# Reshaping a minibinder's interface with a DUF1579 protein

A phenylalanine stood out from one strand of the target, a DUF1579 domain-containing protein from Burkholderiales, and the first helix of a 69-residue minibinder lay across its ring. The binder's single strand paired with target strands, and its third helix rested against a tryptophan.

Target sequence: MKEKNWESFEGEATVIGMLGDLASVEELRIPARNFSGMGLRILDVEKKLWADHWCNKKKGVLNPASWGSFIDGVGTWDSTDIDDGKTVITRGVWDRITPSSCRWYQAVSRDGGATWEENWIMDWQRAPTRLP

Starting binder: LPFTGIALDLELYERLFGDGVSDDERDALLAALDDSSSRSEFRVRIRIDLNAGASAQAREILASSDDSQ

A model of the two together, with the target as the first chain:
């Protein structure tokens, strides 16, 4: 299925390491859509998995953790969601990770992980280092 | 050096769980993570492509309007 109704716009983020970088907060801001939120990502050392919690500014409540890890430099976080009364799997993937750039995309599976449809792509680039 | 947030997470993960890292080395590394000194902080620019038909969160973002208009 070819994508329809794709829109492109810019956003920005501020990233702050916590607990000696065992945890991080990423504040995502999309001014053109009046949208902002934060991701809190913490490594569970015993599980060797990262917990990622999202908080939408308009809601003010942390979502339950999405769990993920890295394999061969690619990070994958899966969760279940309800769409139109049906359970789907939502997958977030971080790839093409360099010290100054990366890609994140989200895909949804409606057939238990057999096929996936991408719906959200973000290309992240470190901002110039003129900040204090 | 400039980093994206996920790049910090990947680097840490590889330091803790990379090939040849012993339990003792991991424990020492964890103890050495010092949260009383300066923290990592940086800014990122993002190009976003989003499809309205894909998820509730995507639909929420695309339905929002710029109130400054």
């Amino acid at each position: 299925m070819k994508e329809k109704n794709w829109e492109s716009f810019e956003g920005e983020a501020t990233v702050i390491g916590m607990l000696g970088d065992l945890a991080s907060v990423e504040e995502l801001r999309i001014p053109a859509r009046n949208f902002s939120g934060m991701g809190l990502r913490i490594l569970d050392v015993e599980k060797k998995l990262w917990a990622d919690h999202w908080c939408n500014k308009k809601k003010g409540v942390l979502n339950p953790a999405s769990w993920g890890s890295f394999i061969d430099g690619v990070g994958t976080w899966d969760s279940t969601d309800i769409d139109d009364g049906k359970t789907v799997i939502t997958r977030g993937v971080w790839d093409r990770i360099t010290p100054s750039s990366c890609r994140w995309y989200q895909a949804v599976s409606r057939d238990g992980g057999a096929t996936w449809e991408e719906n959200w792509i973000m290309d992240w680039q470190r901002a110039p280092t003129r900040l204090p | 050096l400039p980093f994206t947030g996920i790049a910090l997470d990947l680097e840490l993960y590889e330091r803790l769980f990379g090939d040849g890292v012993s339990d003792d080395e991991r424990d020492a590394l964890l103890a050495a993570l010092d949260d009383s000194s300066s923290r990592s902080e940086f800014r990122v620019r993002i190009r976003i492509d989003l499809n309205a038909g894909a998820s509730a969160q995507a639909r929420e973002i695309l339905a929002s309007s710029d109130d400054s208009q």

Every structure here was predicted, and every verdict on binding was computed from those structures rather than measured.

## The flanking helices

The binder was first altered by A58Q, and its predicted grip on the target tightened. The alanine, in the third helix, had made no lasting contact. Glutamine reached far enough to hydrogen-bond with the target's Q106 and the backbone of N119 while lying against W120. A longer, polar side chain probably suited this unused spot, although the binder also shifted on the target. This mutant became the working design.

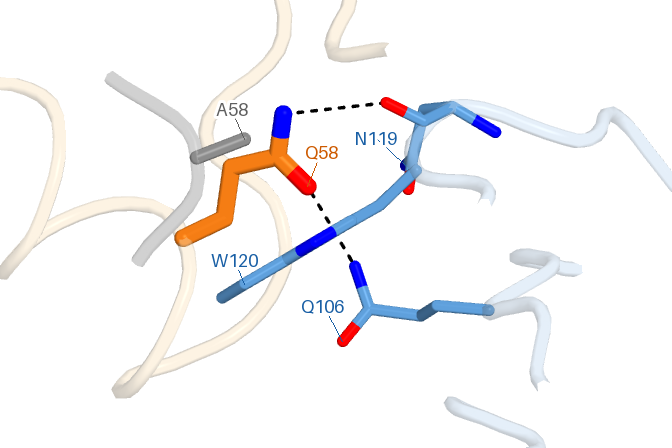
A58Q beside target Q106, N119 and W120, with the old side chain gray, the new one orange and target residues blue. Dashes in these pictures mark polar contacts in a single prediction; only those that persist from model to model count as bonds in the text.

The L10A mutant was predicted to bind far less avidly than the working design. From the first helix, leucine had covered the target's F70, G73 and I97, whereas alanine reached only F70. The lost nonpolar packing was the likely cost in this sequence, and the mutant was set aside.

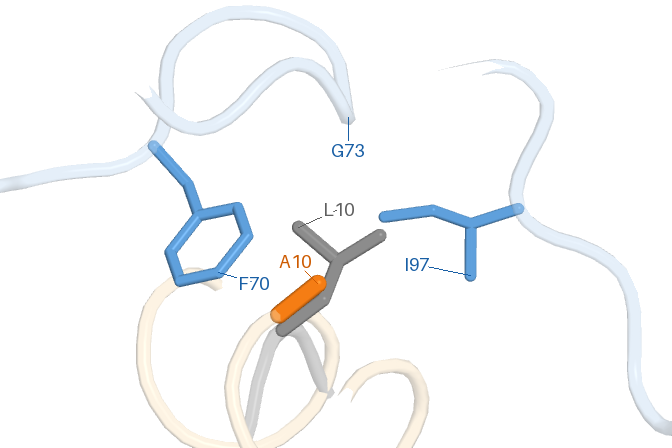
L10A with target F70, G73 and I97.

## The central strand and its surroundings

With R43K engineered into its strand, the binder was modelled as an essentially unchanged partner. Either residue bonded through its backbone to that of the target's Q125, an interaction that needs no particular side chain. Arginine stayed.

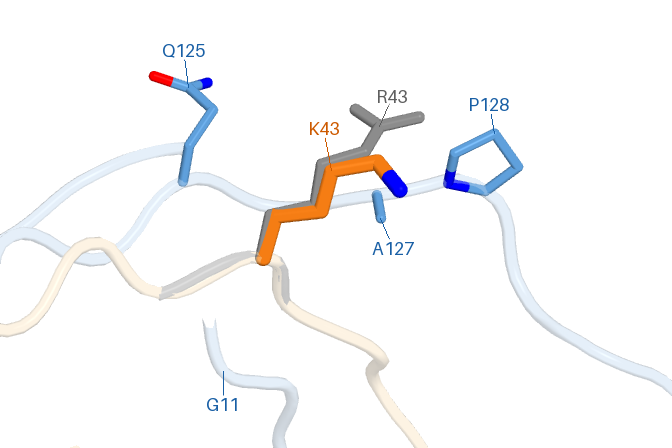
R43K with target G11, Q125, A127 and P128.

Introducing P2V, F17V, L30F and F42H together sharply lowered the predicted affinity. In the binder's opening loop, V2 lost proline's backbone bond to target R126. In the first helix, the smaller V17 kept target K48 but let go of L43 and V45, while F30 in the second helix met the same partners as leucine. On the strand, H42 bonded to target R126 but gave up packing against W124 and Q125. The binder also moved. Reduced hydrophobic contact was a plausible cause, but no single replacement could be blamed, and none was kept.

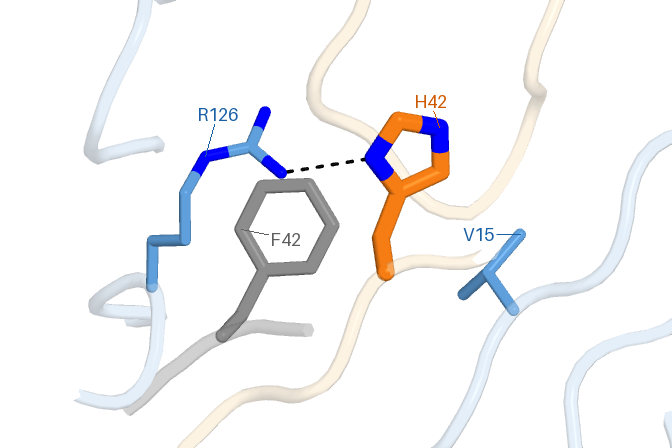
F42H with target V15 and R126, the old binder laid onto the new pose.

Altering the loop after the strand by N51H loosened the computed grip. Asparagine had bonded to the backbone of target E3 and touched N5. Histidine lay against target N5, W6 and N119 and paired with the N119 backbone, while the binder settled differently. These seemingly ample contacts did not explain the decline, and asparagine was retained.

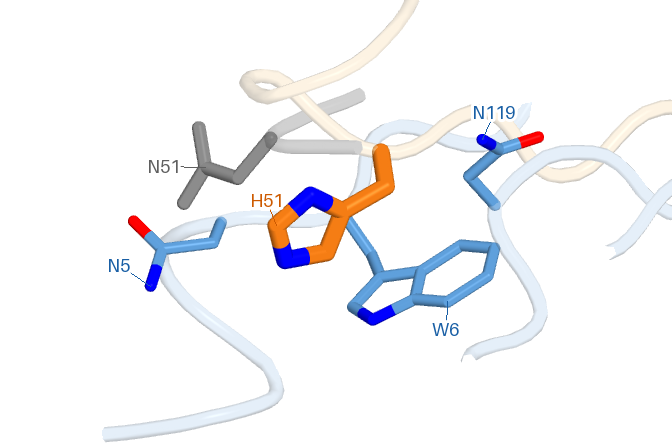
N51H with target N5, W6 and N119, the old binder superimposed on the new pose.

## Helix faces and adjoining loops

The S65P mutant was expected to bind about as well as the working design. Serine in the third helix had hydrogen-bonded to target R33, whereas proline only grazed that residue and its neighbours. The bond apparently mattered little, and the replacement was not adopted.

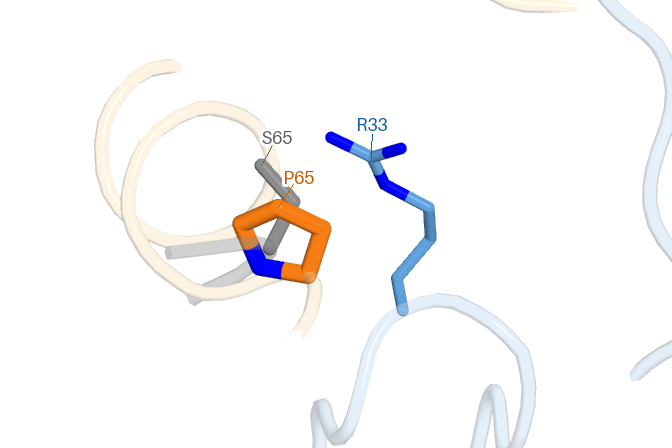
S65P with target R33.

Once I6S was built in, the binder became a looser partner in the prediction. Isoleucine in the first helix had nestled among the target's F70, W94, I97 and C102, of which serine kept only W94 and I97. A small polar side chain probably filled this oily patch poorly, and isoleucine stayed.

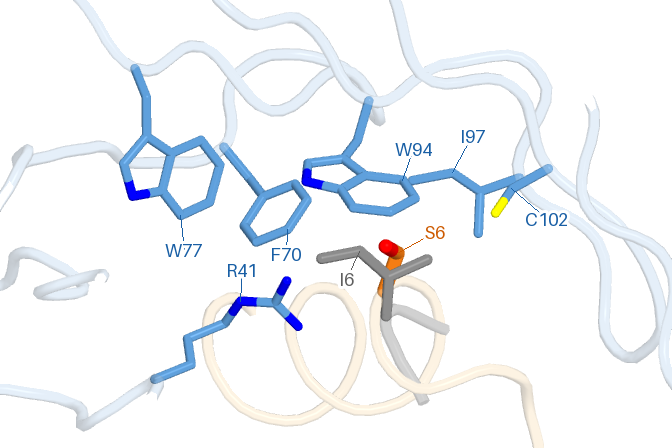
I6S with target R41, F70, W77, W94, I97 and C102.

Introducing T4A, D9Q, L10A and L62A raised the predicted affinity. In the first helix, D9 had formed a salt bridge with target R41 but also sat near the negative D21. Neutral glutamine hydrogen-bonded to target R41, S24 and the D21 backbone and still lay against W50 and F70, plausibly easing repulsion while preserving polar contact. Binder loop position 4 traded target R126 for V15, and A62 in the third helix gained a backbone bond to target R33, which leucine had only brushed.

The binder's A10 again reached only target F70, so a replacement that was harmful alone was tolerated or outweighed here. No member of the set could claim the credit, and all four joined A58Q in the working design.

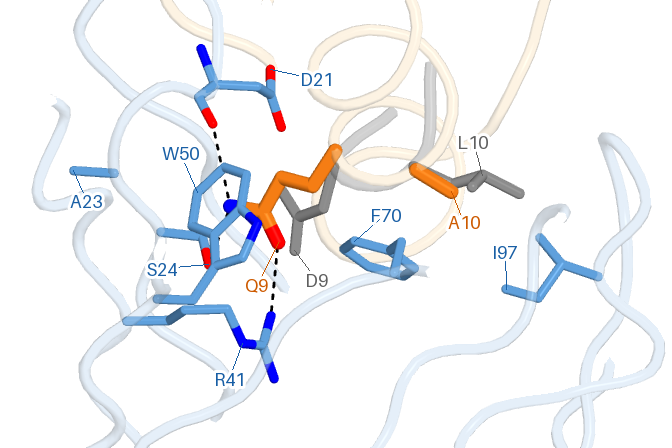
D9Q and L10A with target D21, S24, R41, W50, F70 and I97.

The binder was next altered by A10G, L16A, D35S and A52T, and its modelled grip loosened. In the first helix, G10 hardly reached target F70, and A16 lost leucine's faint touch on L22 and L43. In the loops, position 35 remained marginal, and T52 lost alanine's close fit against target N119. Thinner packing and glycine's tendency to destabilize helices may both have contributed. The set was dropped.

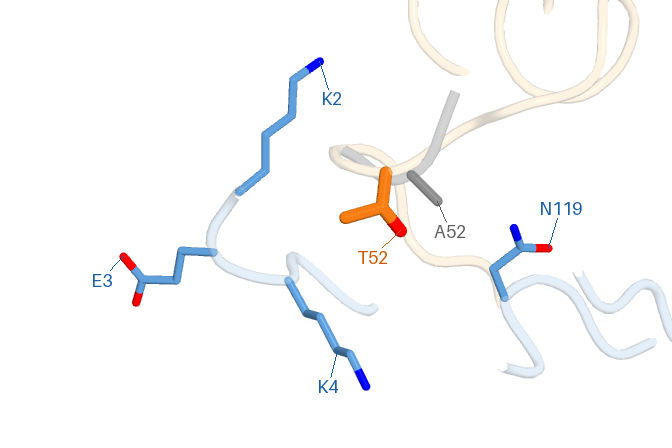
A52T with target K2, E3, K4 and N119.

## Along the paired strands

The mutant carrying Q9F, S40I, V44E and D67H was predicted to bind less avidly than the working design. The binder's F9 kept aromatic neighbours but could not make glutamine's hydrogen bonds. On the strand, I40 added contact with target R126, while E44 bonded to the backbone of target E12 but lost M122. Binder position 67 stayed clear of the target. Lost polar bonds and a charge placed beside target W124 were plausible costs, and nothing was carried forward.

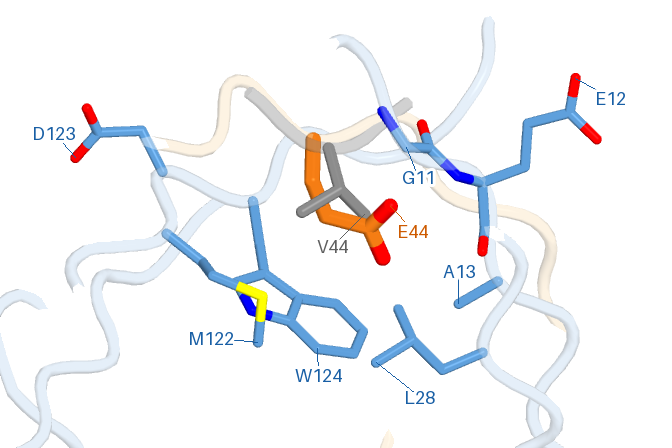
V44E with target G11, E12, M122 and W124.

With R45F in its strand, the binder made a partner of about the same computed strength. Backbone pairing with target D123 persisted, and the ring added packing against E10 and Q125 without evident benefit. The working design kept arginine.

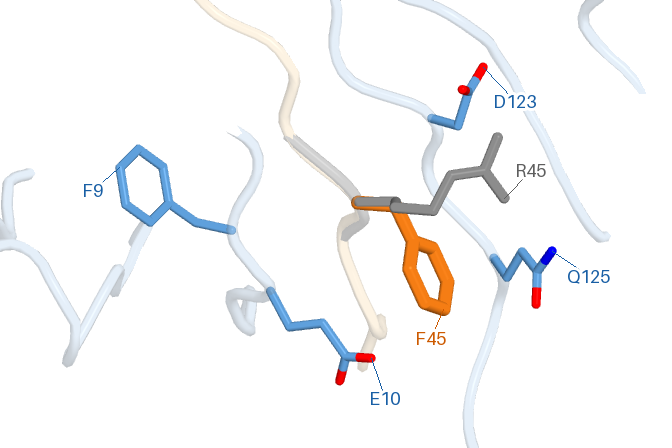
R45F with target F9, E10, D123 and Q125.

Introducing F3E, E41I, F42T and I48L lowered the expected affinity. The binder's F3 had spread from the opening loop over target P99 through C102 and R126, but glutamate found no stable partner. On the strand, I41 lost hydrogen bonds to target T14 and A127, and T42 stayed paired but packed against W124 alone. The binder's L48 behaved like isoleucine. Losing broad aromatic surfaces and polar bonds probably hurt, although the effects could not be separated. The mutant was discarded.

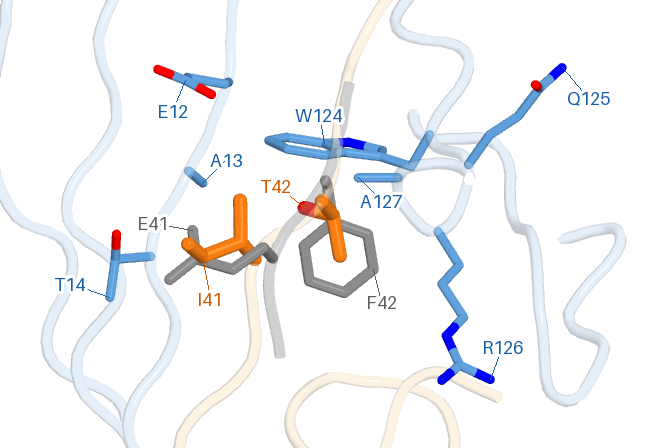
E41I and F42T with target A13, T14, W124, Q125, R126 and A127.

Altering the binder by D34S, E41A, L50R and S64V loosened its predicted hold. On the strand, A41 remained paired with target A127 but lost glutamate's contacts with T14 and P128 through R130. In the loops, S34 preserved a backbone bond to target G20, and R50 gained a salt bridge to target E7 while leaving F9. In the third helix, V64 settled against target R33. The gains apparently failed to cover the losses, and the working design stood.

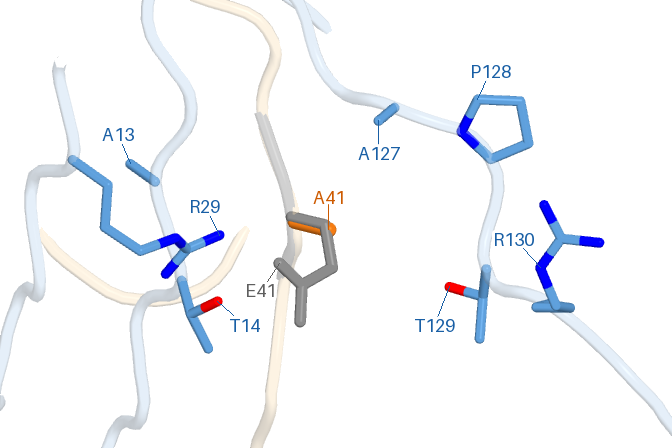
E41A with target T14, A127, P128, T129 and R130.

The mutant combining R43F, G53H, A54T and S55R was expected to bind far less avidly. In the loop before the third helix, H53 met target N119, but T54 and R55 lost bonds to target T90 and Q106, respectively, and both contacted D83. On the strand, F43 paired with target A127 instead of Q125, and neighbouring pairings slid too. Bulkier residues may have disfavoured the earlier alignment of the strands. None was retained.

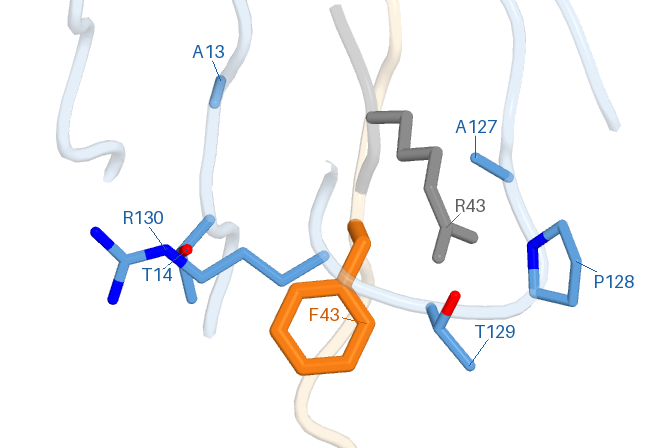
R43F with target T14, A127, T129 and R130, the old binder overlaid on the new pose.

## The first and third helices

With P2Y, I6L, Q9V and S37H engineered in, the binder was modelled as a much looser partner. In the first helix, L6 kept target W94 and gained C102 but lost R41, F70 and I97. Nearby, V9 still touched target W50 and F70 but lacked glutamine's hydrogen bonds. In the loops, Y2 gained a backbone bond to target R126, and H37 met target M18. Poorer seating of the helix was a reasonable, though unisolated, explanation, and the set was rejected.

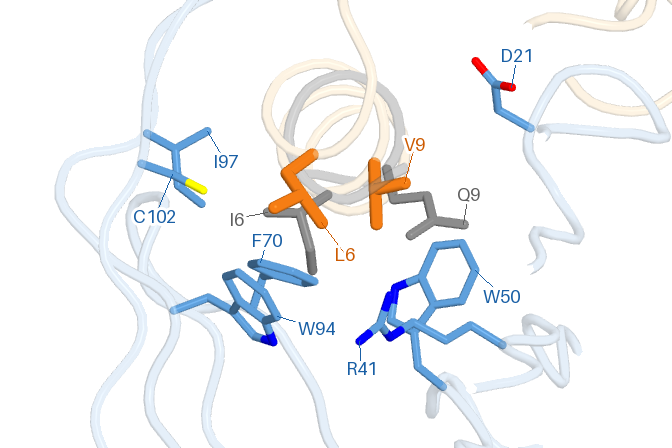
Q9V and I6L with target D21, R41, W50, F70, W94, I97 and C102.

Introducing R59F into the third helix lowered the computed affinity. Arginine had formed a salt bridge with target D81, whereas phenylalanine merely skimmed I82. This acidic stretch appeared to prefer a positive charge, and arginine remained.

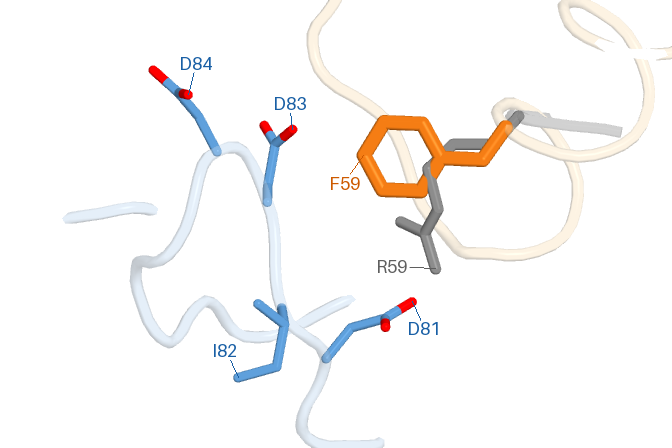
R59F with target D81, I82, D83 and D84.

## The whole interface

The best design carried T4A, D9Q, L10A, A58Q and L62A. It was predicted to bind far better than the starting binder, with a confidently modelled interface.

Final binder: LPFAGIALQAELYERLFGDGVSDDERDALLAALDDSSSRSEFRVRIRIDLNAGASAQQREIAASSDDSQ

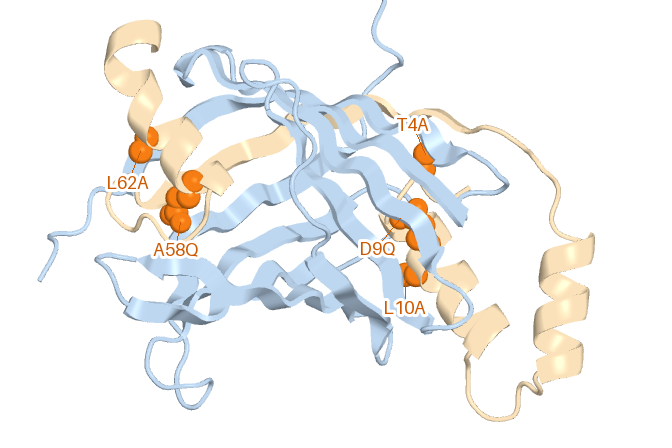
The final complex, with the target pale blue, the binder pale orange and side chains that differ from the start as orange spheres.

The predictions favored a binder whose strand paired with the target's backbone on both sides, with nonpolar F42, V44, I46 and I48 against the target and E41 reaching target T14. Binder positions 43 and 45, held mainly through their backbones, accepted lysine and phenylalanine, respectively. Single replacements gave the clearest support to hydrophobic isoleucine at binder position 6, hydrogen-bonding glutamine at 58 and positive arginine at 59. Combined replacements suggested, less firmly, aromatic rings at 3, 17 and 42, a neutral amide at 9 and small residues at 53 through 55.

The predictions disfavored serine at binder position 6, histidine at 51 and phenylalanine at 59, along with sets that made position 9 hydrophobic or put a charge at 44. Trimming the binder's L10, which lay against target F70, was costly alone and acceptable only with accompanying replacements.